Client: The target is the HPt domain-containing protein from Cloacibacillus porcorum.

Target sequence: MNHLNKELLVSAGIDYDGGVRRFMGNAPLFEKMLCKFLTDQSFSEARKSFESCEWQSFMRNVHTLKGLSGNLSINVIYHTASQIVSLLRADDIEGAKALFPSLEEEYGAVSKAIGLAAEADRR

Starting nanobody, numbered sequentially: EVQLVESGGGVVQPGGSLRLSCAASGFTFRIPLSYWYRQAAGIERELIASIDDGGFTTYADSVKGRFTISRDNSENTMYLQMNSLRAEDTGLYYCVKLFSDGDDPDDGIYERHWGQGTLVTVSS

Here is the predicted structure of the unmutated complex.
């Protein structure tokens, strides 16, 4: 990964150095797993559950996204997903609903950054 | 018994600033999330800012860049710095804290505690 690609990921809210450490210093493996994040369905299933007002399913999908994001050091998503899960566990549906737009924005920014970084690495 | 006391509300001109405080008293366990709701007359409550036990903050789009939530690490006091206030920020502001008796962040039992609210009025 060159400095530009790393900066894109960091500015989107990914703890790159922490992620590489979590993968025992194997940066190529960490980057491969970041790319697989783009194919994970947890966010799209969370959105479907949200739109259907299926709050138990919504919590399960956001909790899965939280776990995945934590394992990949995607800290911005991890913390927002964590807050949503906490609100749902306290039966604060309106609070969880208020935070979901932030999660959508963060997911979009992270996905875009990973995609751009992957394009720059095709050499 | 845990009580939350808000302070710092008042009347301010557009463009002005206020700082709200929320002090907790009584017994406290783990607090995974602390946050501010606001409510204008006839409108549903809106979560506007939150801070978790790791210090990570989230803001509603309507207040991003203008409001800052923070807390005292050694105290159960939370703050909301409100800058560049607008007429639409007028409302009753509630401090809310989640309490959990477990150490596991994924513990399934969280309870809400609410303050009484402090009124913020932005008018020219």
């Amino acid at each position: 990964m060159n400095h530009l690609n790393k900066e894109l990921l960091v500015s989107a809210g990914i703890d790159y150095d922490g992620g590489v450490r979590r993968f025992m210093g194997n940066a190529p493996l960490f980057e491969k797993m970041l790319c697989k994040f783009l194919t994970d369905q947890s966010f799209s299933e969370a959105r479907k559950s949200f739109e259907s007002c299926e709050w138990q399913s919504f919590m399960r999908n956001v909790h899965t996204l939280k776990g995945l994001s934590g394992n990949l050091s995607i800290n911005v998503i991890y913390h927002t997903a964590s807050q949503i899960v906490s609100l749902l566990r306290a039966d604060d549906i309106e609070g969880a609903k208020a935070l979901f737009p932030s999660l959508e924005e963060e997911y979009g920014a992270v996905s875009k950054a990973i995609g751009l970084a992957a394009e720059a690495d095709r050499r | 018994e845990v009580q939350l006391v808000e302070s710092g509300g008042g009347v301010v001109q557009p463009g002005g600033s206020l700082r709200l405080s929320c002090a907790a008293s009584g017994f406290t366990f783990r607090i995974p999330l602390s946050y501010w709701y606001r409510q204008a007359a006839g409108i549903e409550r809106e979560l506007i800012a939150s801070i978790d036990d790791g210090g990570f903050t989230t803001y509603a789009d309507s207040v991003k860049g203008r409001f800052t939530i923070s807390r005292d690490n050694s105290e159960n006091t939370m703050y909301l710095q409100m800058n560049s206030l607008r007429a639409e920020d007028t409302g009753l502001y509630y401090c809310v804290k989640l309490f959990s008796d477990g150490d596991d962040p994924d513990d399934g039992i969280y309870e809400r505690h609410w303050g009484q609210g402090t009124l913020v009025t932005v008018s020219s």

Consultant: Every structure and outcome here is a computed prediction, with no experimental confirmation.

Client: How does the first candidate, with F56Y in the binder's CDR2 and L98I in CDR3, look for binding?

Consultant: F56 rests against the target's helical V76 and H79, and L98 against its S86, L87 and A90. Very promising: predicted binding improves greatly, making this the incumbent. Y56 loses V76 but hydrogen-bonds to target T80 and E106, while I98 keeps the same neighbours. The added hydroxyl may help, though either mutation could be responsible.

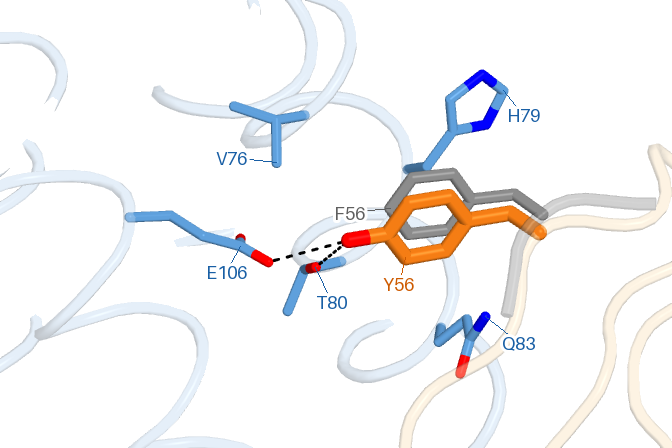
F56Y, with the old side chain gray, the new one orange, and target V76, H79, T80, Q83 and E106 blue. The close-ups each come from a single predicted structure, whose polar contacts are dashed; a bond that most other predictions lack is treated as absent in the text.

Client: Explain what S50W in CDR2 and D106Q in CDR3 do to binding.

Consultant: S50 hydrogen-bonds to target Q83, while D106 contacts target H63 and R89 and forms a salt bridge with K66. The pair severely impairs predicted binding and is dropped. W50 reaches target A98 and L99, and Q106 retains only H63. Binder Y37 loses target D92 and G95, suggesting that the bulky tryptophan disturbs the fit.

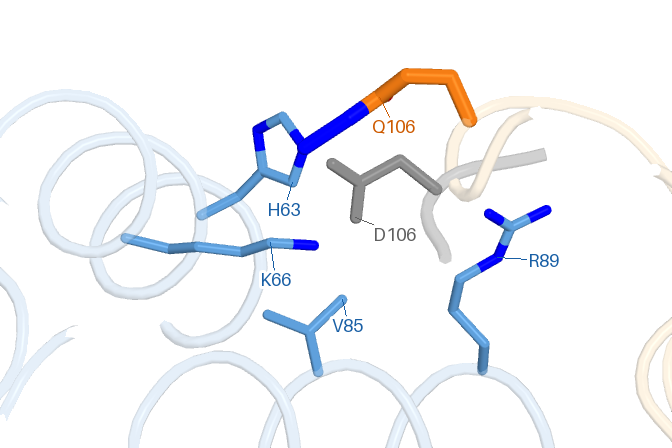
D106Q beside target H63, K66 and R89.

Client: Y56W with T58N, both in CDR2: good idea or bad idea?

Consultant: Y56 touches target H79, T80, Q83 and E106; T58 only grazes target Q83 and L99. Good idea: modelled affinity rises, and this becomes the incumbent. W56 spreads over target N75, V76 and H79, and N58 hydrogen-bonds to target T80, Q83 and S102. The broader ring and longer reach plausibly engage more surface.

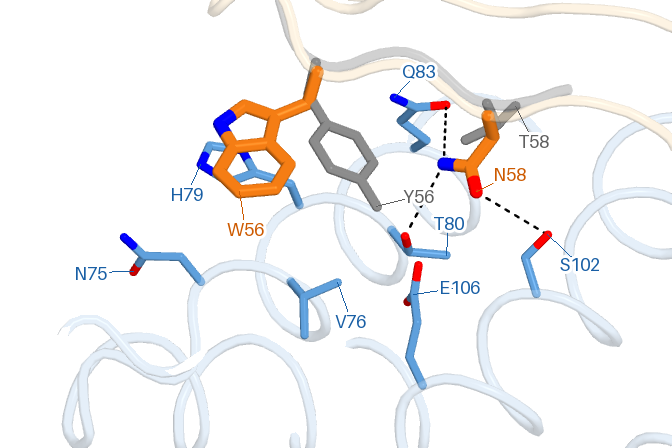
Y56W and T58N among target N75, V76, H79, T80, Q83 and S102.

Client: How do P105W and R112A in CDR3 look?

Consultant: The P105 backbone bonds to target R89, and R112 holds the target's D91–D92 loop, pairing its charge with D92. Very poor: predicted binding deteriorates sharply, so the incumbent stays. No reliable pose emerges, but losing both a salt bridge and proline's rigidity could be costly.

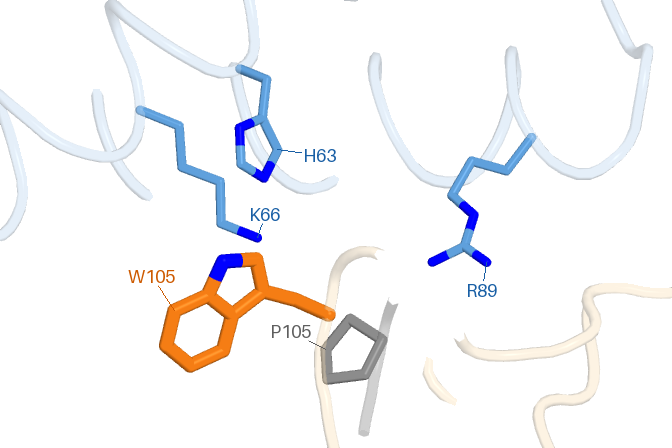
P105W overlaid on the earlier pose, near target H63, K66 and R89.

Client: Explain what Y35K in CDR1 does together with S50N.

Consultant: Y35 lies against target L87 and hydrogen-bonds to D92; S50 bonds to target Q83. The mutations greatly impair predicted binding, and neither is kept. The binder cannot be placed with confidence. Lysine might complement D92, but probably cannot replace the ring against L87.

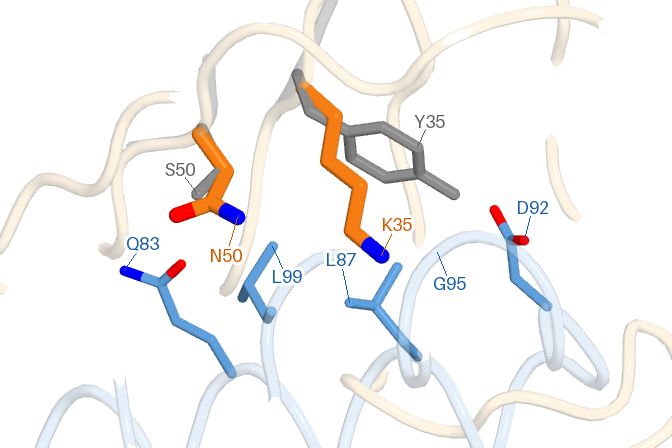
Y35K and S50N overlaid on the earlier pose, near target Q83, L87 and D92.

Client: W56F plus I98L: good or bad for binding?

Consultant: W56 covers target N75, V76 and H79, and I98 meets target S86, L87 and A90. Bad: expected binding drops, and the incumbent stands. F56 loses N75 and a hydrogen bond to H79. L98 keeps its neighbours, yet CDR3 bonds to target R89 and D91 disappear. A smaller ring or a resettled loop could explain it.

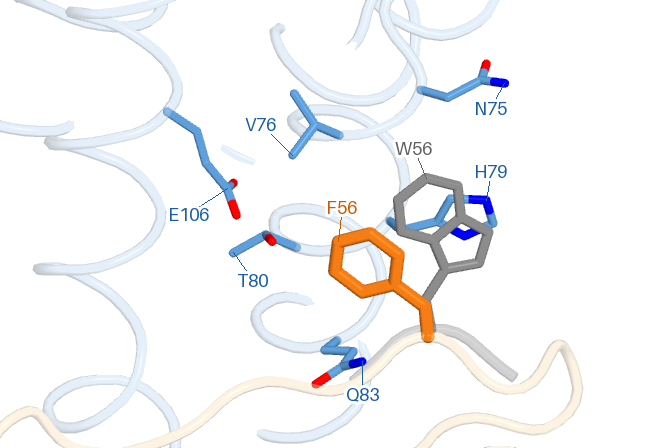
W56F beside target N75, V76 and H79.

Client: How does Y35R with W56T look?

Consultant: Y35 spans target L87 and D92, while W56 covers the helix around target H79. Very poor: computed binding falls steeply, and the candidate is set aside. There is no dependable pose to inspect, though removing two aromatic rings probably sacrifices considerable packing.

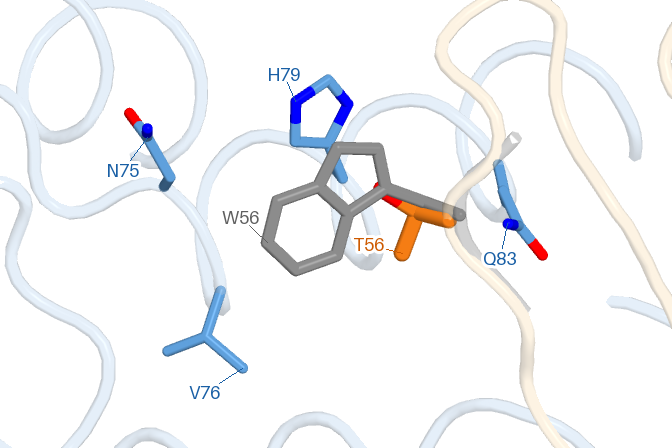
W56T overlaid on the earlier pose, near target N75, V76, H79 and Q83.

Client: Explain the effect of N58L with G108A in CDR3.

Consultant: N58 hydrogen-bonds to target T80, Q83 and S102, and the G108 backbone to target R89. Predicted binding is about unchanged, so the incumbent remains. L58 nestles against target T80, Q83 and L99, while A108 makes no lasting contact. Hydrophobic packing may offset the lost bonds.

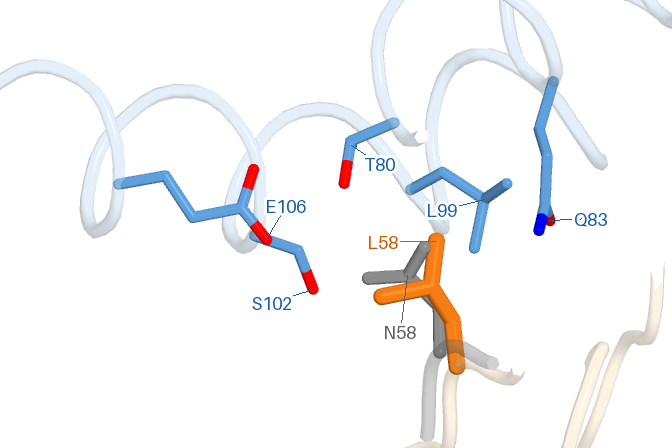
N58L among target T80, Q83, L99 and S102.

Client: P32Y in CDR1 and Y110L in CDR3: good idea or bad?

Consultant: P32 just brushes target S86; Y110 lies across target S86, R89 and A90. Bad idea: modelled binding drops, and neither carries forward. Y32 presses on S86 and L110 keeps all three neighbours, but contacts with target D91 and E94 vanish elsewhere. Leucine may fit less well than a flat ring, though the cause is unclear.

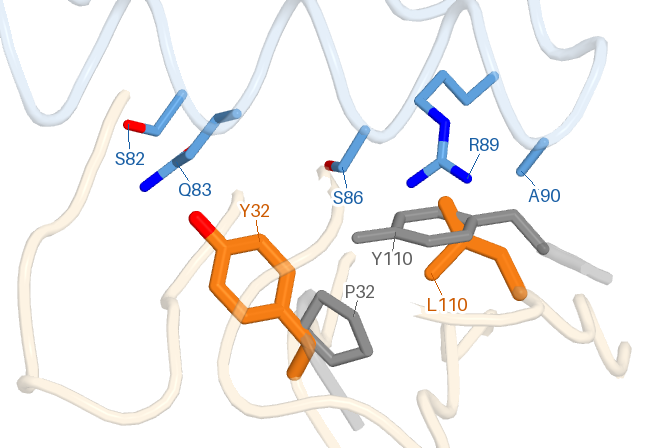
Y110L and P32Y beside target S86, R89 and A90.

Client: How do D52S in CDR2 and R112Y look?

Consultant: D52 bonds to target H79 and touches Q83; R112 forms the salt bridge with target D92. Very poor: predicted binding deteriorates greatly, leaving the incumbent in place. The pose is uncertain, but tyrosine lacks arginine's positive charge, a likely handicap beside this acidic loop.

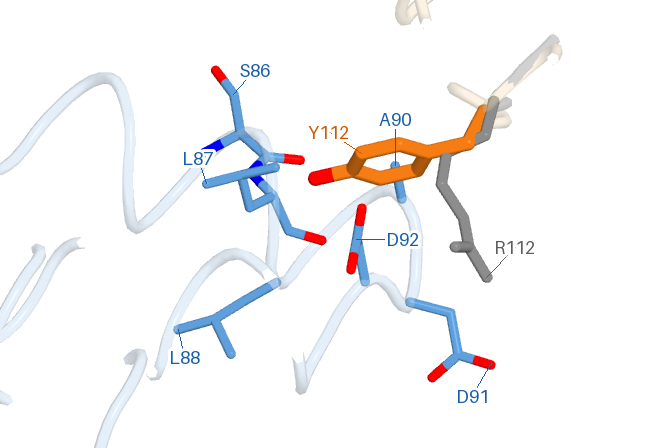
R112Y overlaid on the earlier pose, near target A90, D91 and D92.

Client: Explain what D52P and W56F do.

Consultant: D52 and W56 both hydrogen-bond to target H79 and contact Q83. The mutations badly impair computed binding and are discarded. Both H79 bonds go, the pose shifts, and binder N58 loses its bond to target T80. Proline may distort CDR2, compounding the smaller ring's reduced coverage.

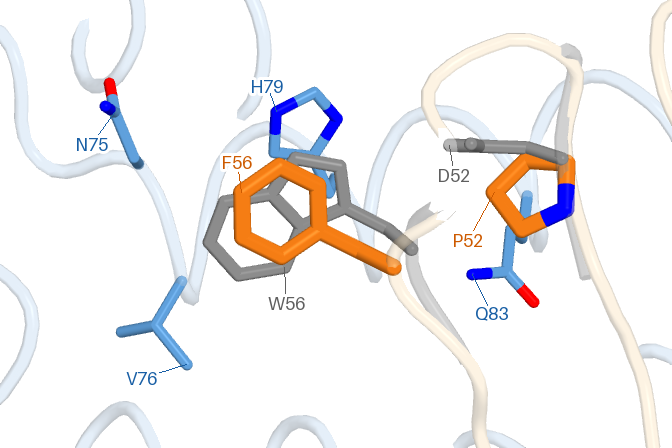
W56F and D52P beside target N75, V76, H79 and Q83.

Client: W56Y and N58I, with G102S in CDR3: good idea or bad?

Consultant: W56 covers target N75, V76 and H79, and N58 bonds to target T80, Q83 and S102. Binder G102 has no stable contact. Good idea: predicted affinity rises, and all three enter the incumbent. Y56 bonds to target E106, I58 fits against target T80, Q83 and L99, and binder Y110 gains a bond to target R89. The new serine stays out of steady contact. A hydroxyl alongside hydrophobic packing plausibly suits this mixed surface.

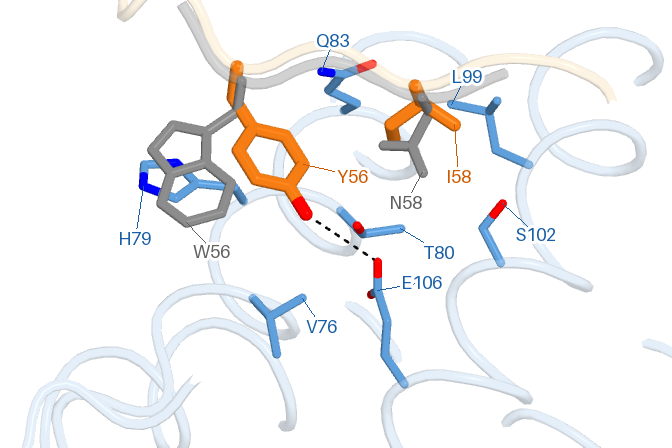
W56Y and N58I among target H79, T80, Q83, L99 and E106.

Client: How does I58T with I98L look?

Consultant: I58 sits against target T80, Q83 and L99, and I98 against target S86, L87 and A90. Very poor: expected binding weakens sharply, so both isoleucines stay. T58 hardly reaches the target, L98 loses L87, and CDR3's hydrogen bonds rearrange. Looser packing at both sites is the likely cause.

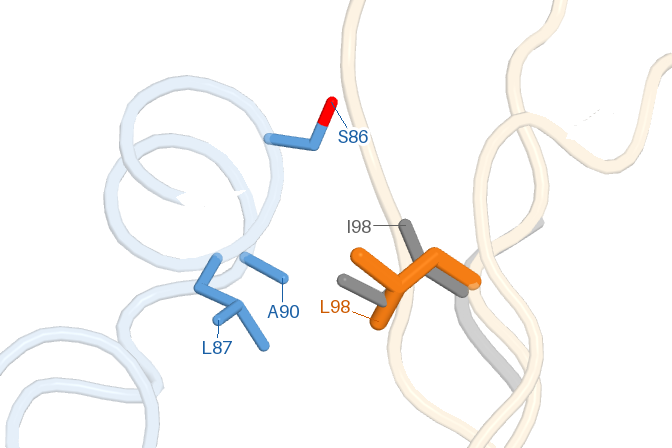
I98L beside target S86, L87 and A90.

Client: Explain what Y56V and G108A do.

Consultant: Y56 leans on target H79 and bonds to E106; the G108 backbone bonds to target R89. The pair impairs predicted binding and is not retained. V56 keeps H79 but misses E106, and binder positions 108 and 110 lose their R89 bonds. A salt bridge gained between binder D106 and target R89 apparently cannot compensate.

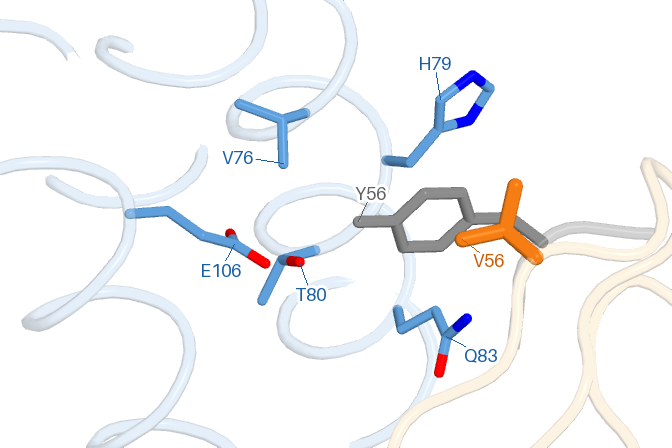
Y56V beside target H79, Q83 and E106.

Client: D52N, I58Q and G108Y together: good or bad?

Consultant: D52 touches target Q83, I58 meets target T80, Q83 and L99, and G108 bonds to target R89. Bad: modelled binding plunges, and the incumbent holds. N52 bonds to target H79, and Q58 to target T80, S102 and E106. However, binder Y56 loses E106, and Y108 only skims R89. The added hydrogen bonds may displace more useful interactions.

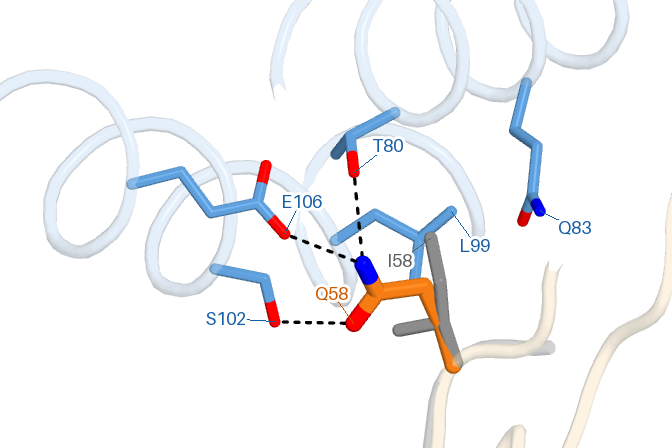
I58Q among target T80, L99, S102 and E106.

Client: How does D52N look alongside I98L?

Consultant: D52 rests on target Q83, and I98 on target S86, L87 and A90. Poor: predicted binding deteriorates, so neither is adopted. Both replacements keep those neighbours, but CDR3 loses bonds to target R89 and D91, partly replaced through binder D106. Side-chain branching at 98 may influence how the loop sits.

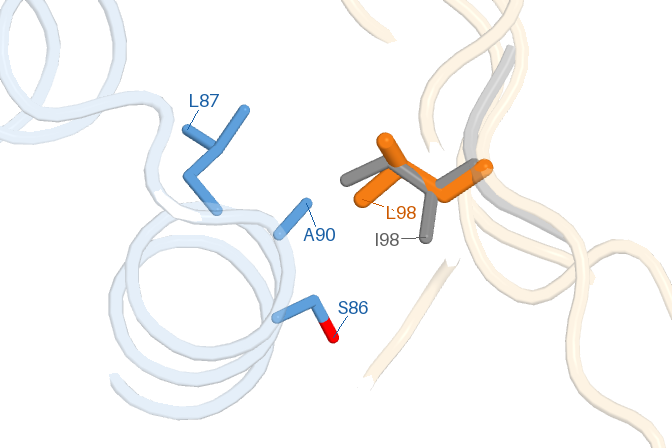
I98L with target S86, L87 and A90.

Client: Explain what I51Y and Y56E in CDR2 do.

Consultant: I51 scarcely meets target Q83, while Y56 engages target H79, Q83 and E106. They severely impair predicted binding and are left behind. No trustworthy pose results. Glutamate removes the ring and could repel E106, while tyrosine at 51 might crowd the binder's own fold.

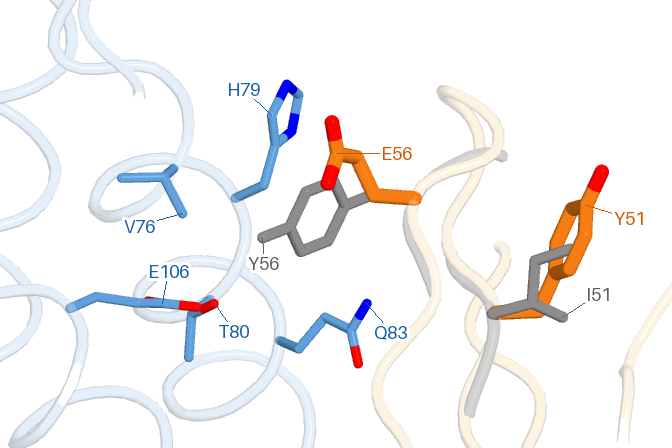
Y56E and I51Y overlaid on the earlier pose, near target H79, Q83 and E106.

Client: S50T with D52Y: good idea or bad?

Consultant: S50 hydrogen-bonds to target Q83, and D52 lies against it. Bad idea: expected binding drops, and the incumbent stays. Both keep Q83, with T50 adding target L99 and Y52 adding target S82. Yet binder L47 leaves target L87, and binder Y110 loses its bond to target R89, so the extra bulk may unsettle the fit.

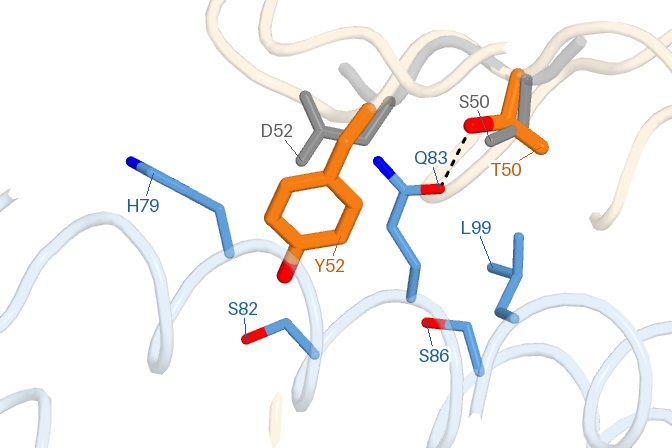
D52Y and S50T beside target S82, Q83 and L99.

Client: Which candidate is best overall?

Consultant: The incumbent, carrying F56Y, T58I, L98I and G102S relative to the start. It is predicted to bind far better than the starting nanobody, with a confidently modelled interface.

Final sequence: EVQLVESGGGVVQPGGSLRLSCAASGFTFRIPLSYWYRQAAGIERELIASIDDGGYTIYADSVKGRFTISRDNSENTMYLQMNSLRAEDTGLYYCVKIFSDSDDPDDGIYERHWGQGTLVTVSS

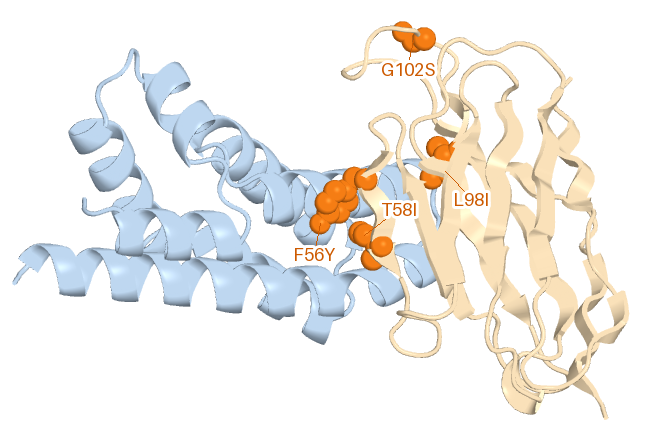
The final complex, with the target pale blue, the binder pale orange, and side chains that differ from the start as orange spheres.

Client: What does this target want from a binder?

Consultant: The predictions favor close packing along its helices, edged with polar contacts. At binder position 56, they prefer an aromatic that can hydrogen-bond: tyrosine or tryptophan against target H79. At 58, isoleucine suits target T80, Q83 and L99, with asparagine and leucine also workable. At 98, candidates with isoleucine consistently lead those with leucine.

The favored design also keeps binder L33, Y35 and framework L47 around target L87, and a small S50 with D52 beside target Q83. Binder P105, G108 and aromatic Y110 hold target R89, while binder Y35, Y37 and positively charged R112 converge on target D92.

The predictions disfavor bulk at 50, proline at 52, small or acidic residues at 56, basic replacements for Y35, and losing the charge at 112. Because every candidate combines mutations, these preferences remain inferences about individual positions.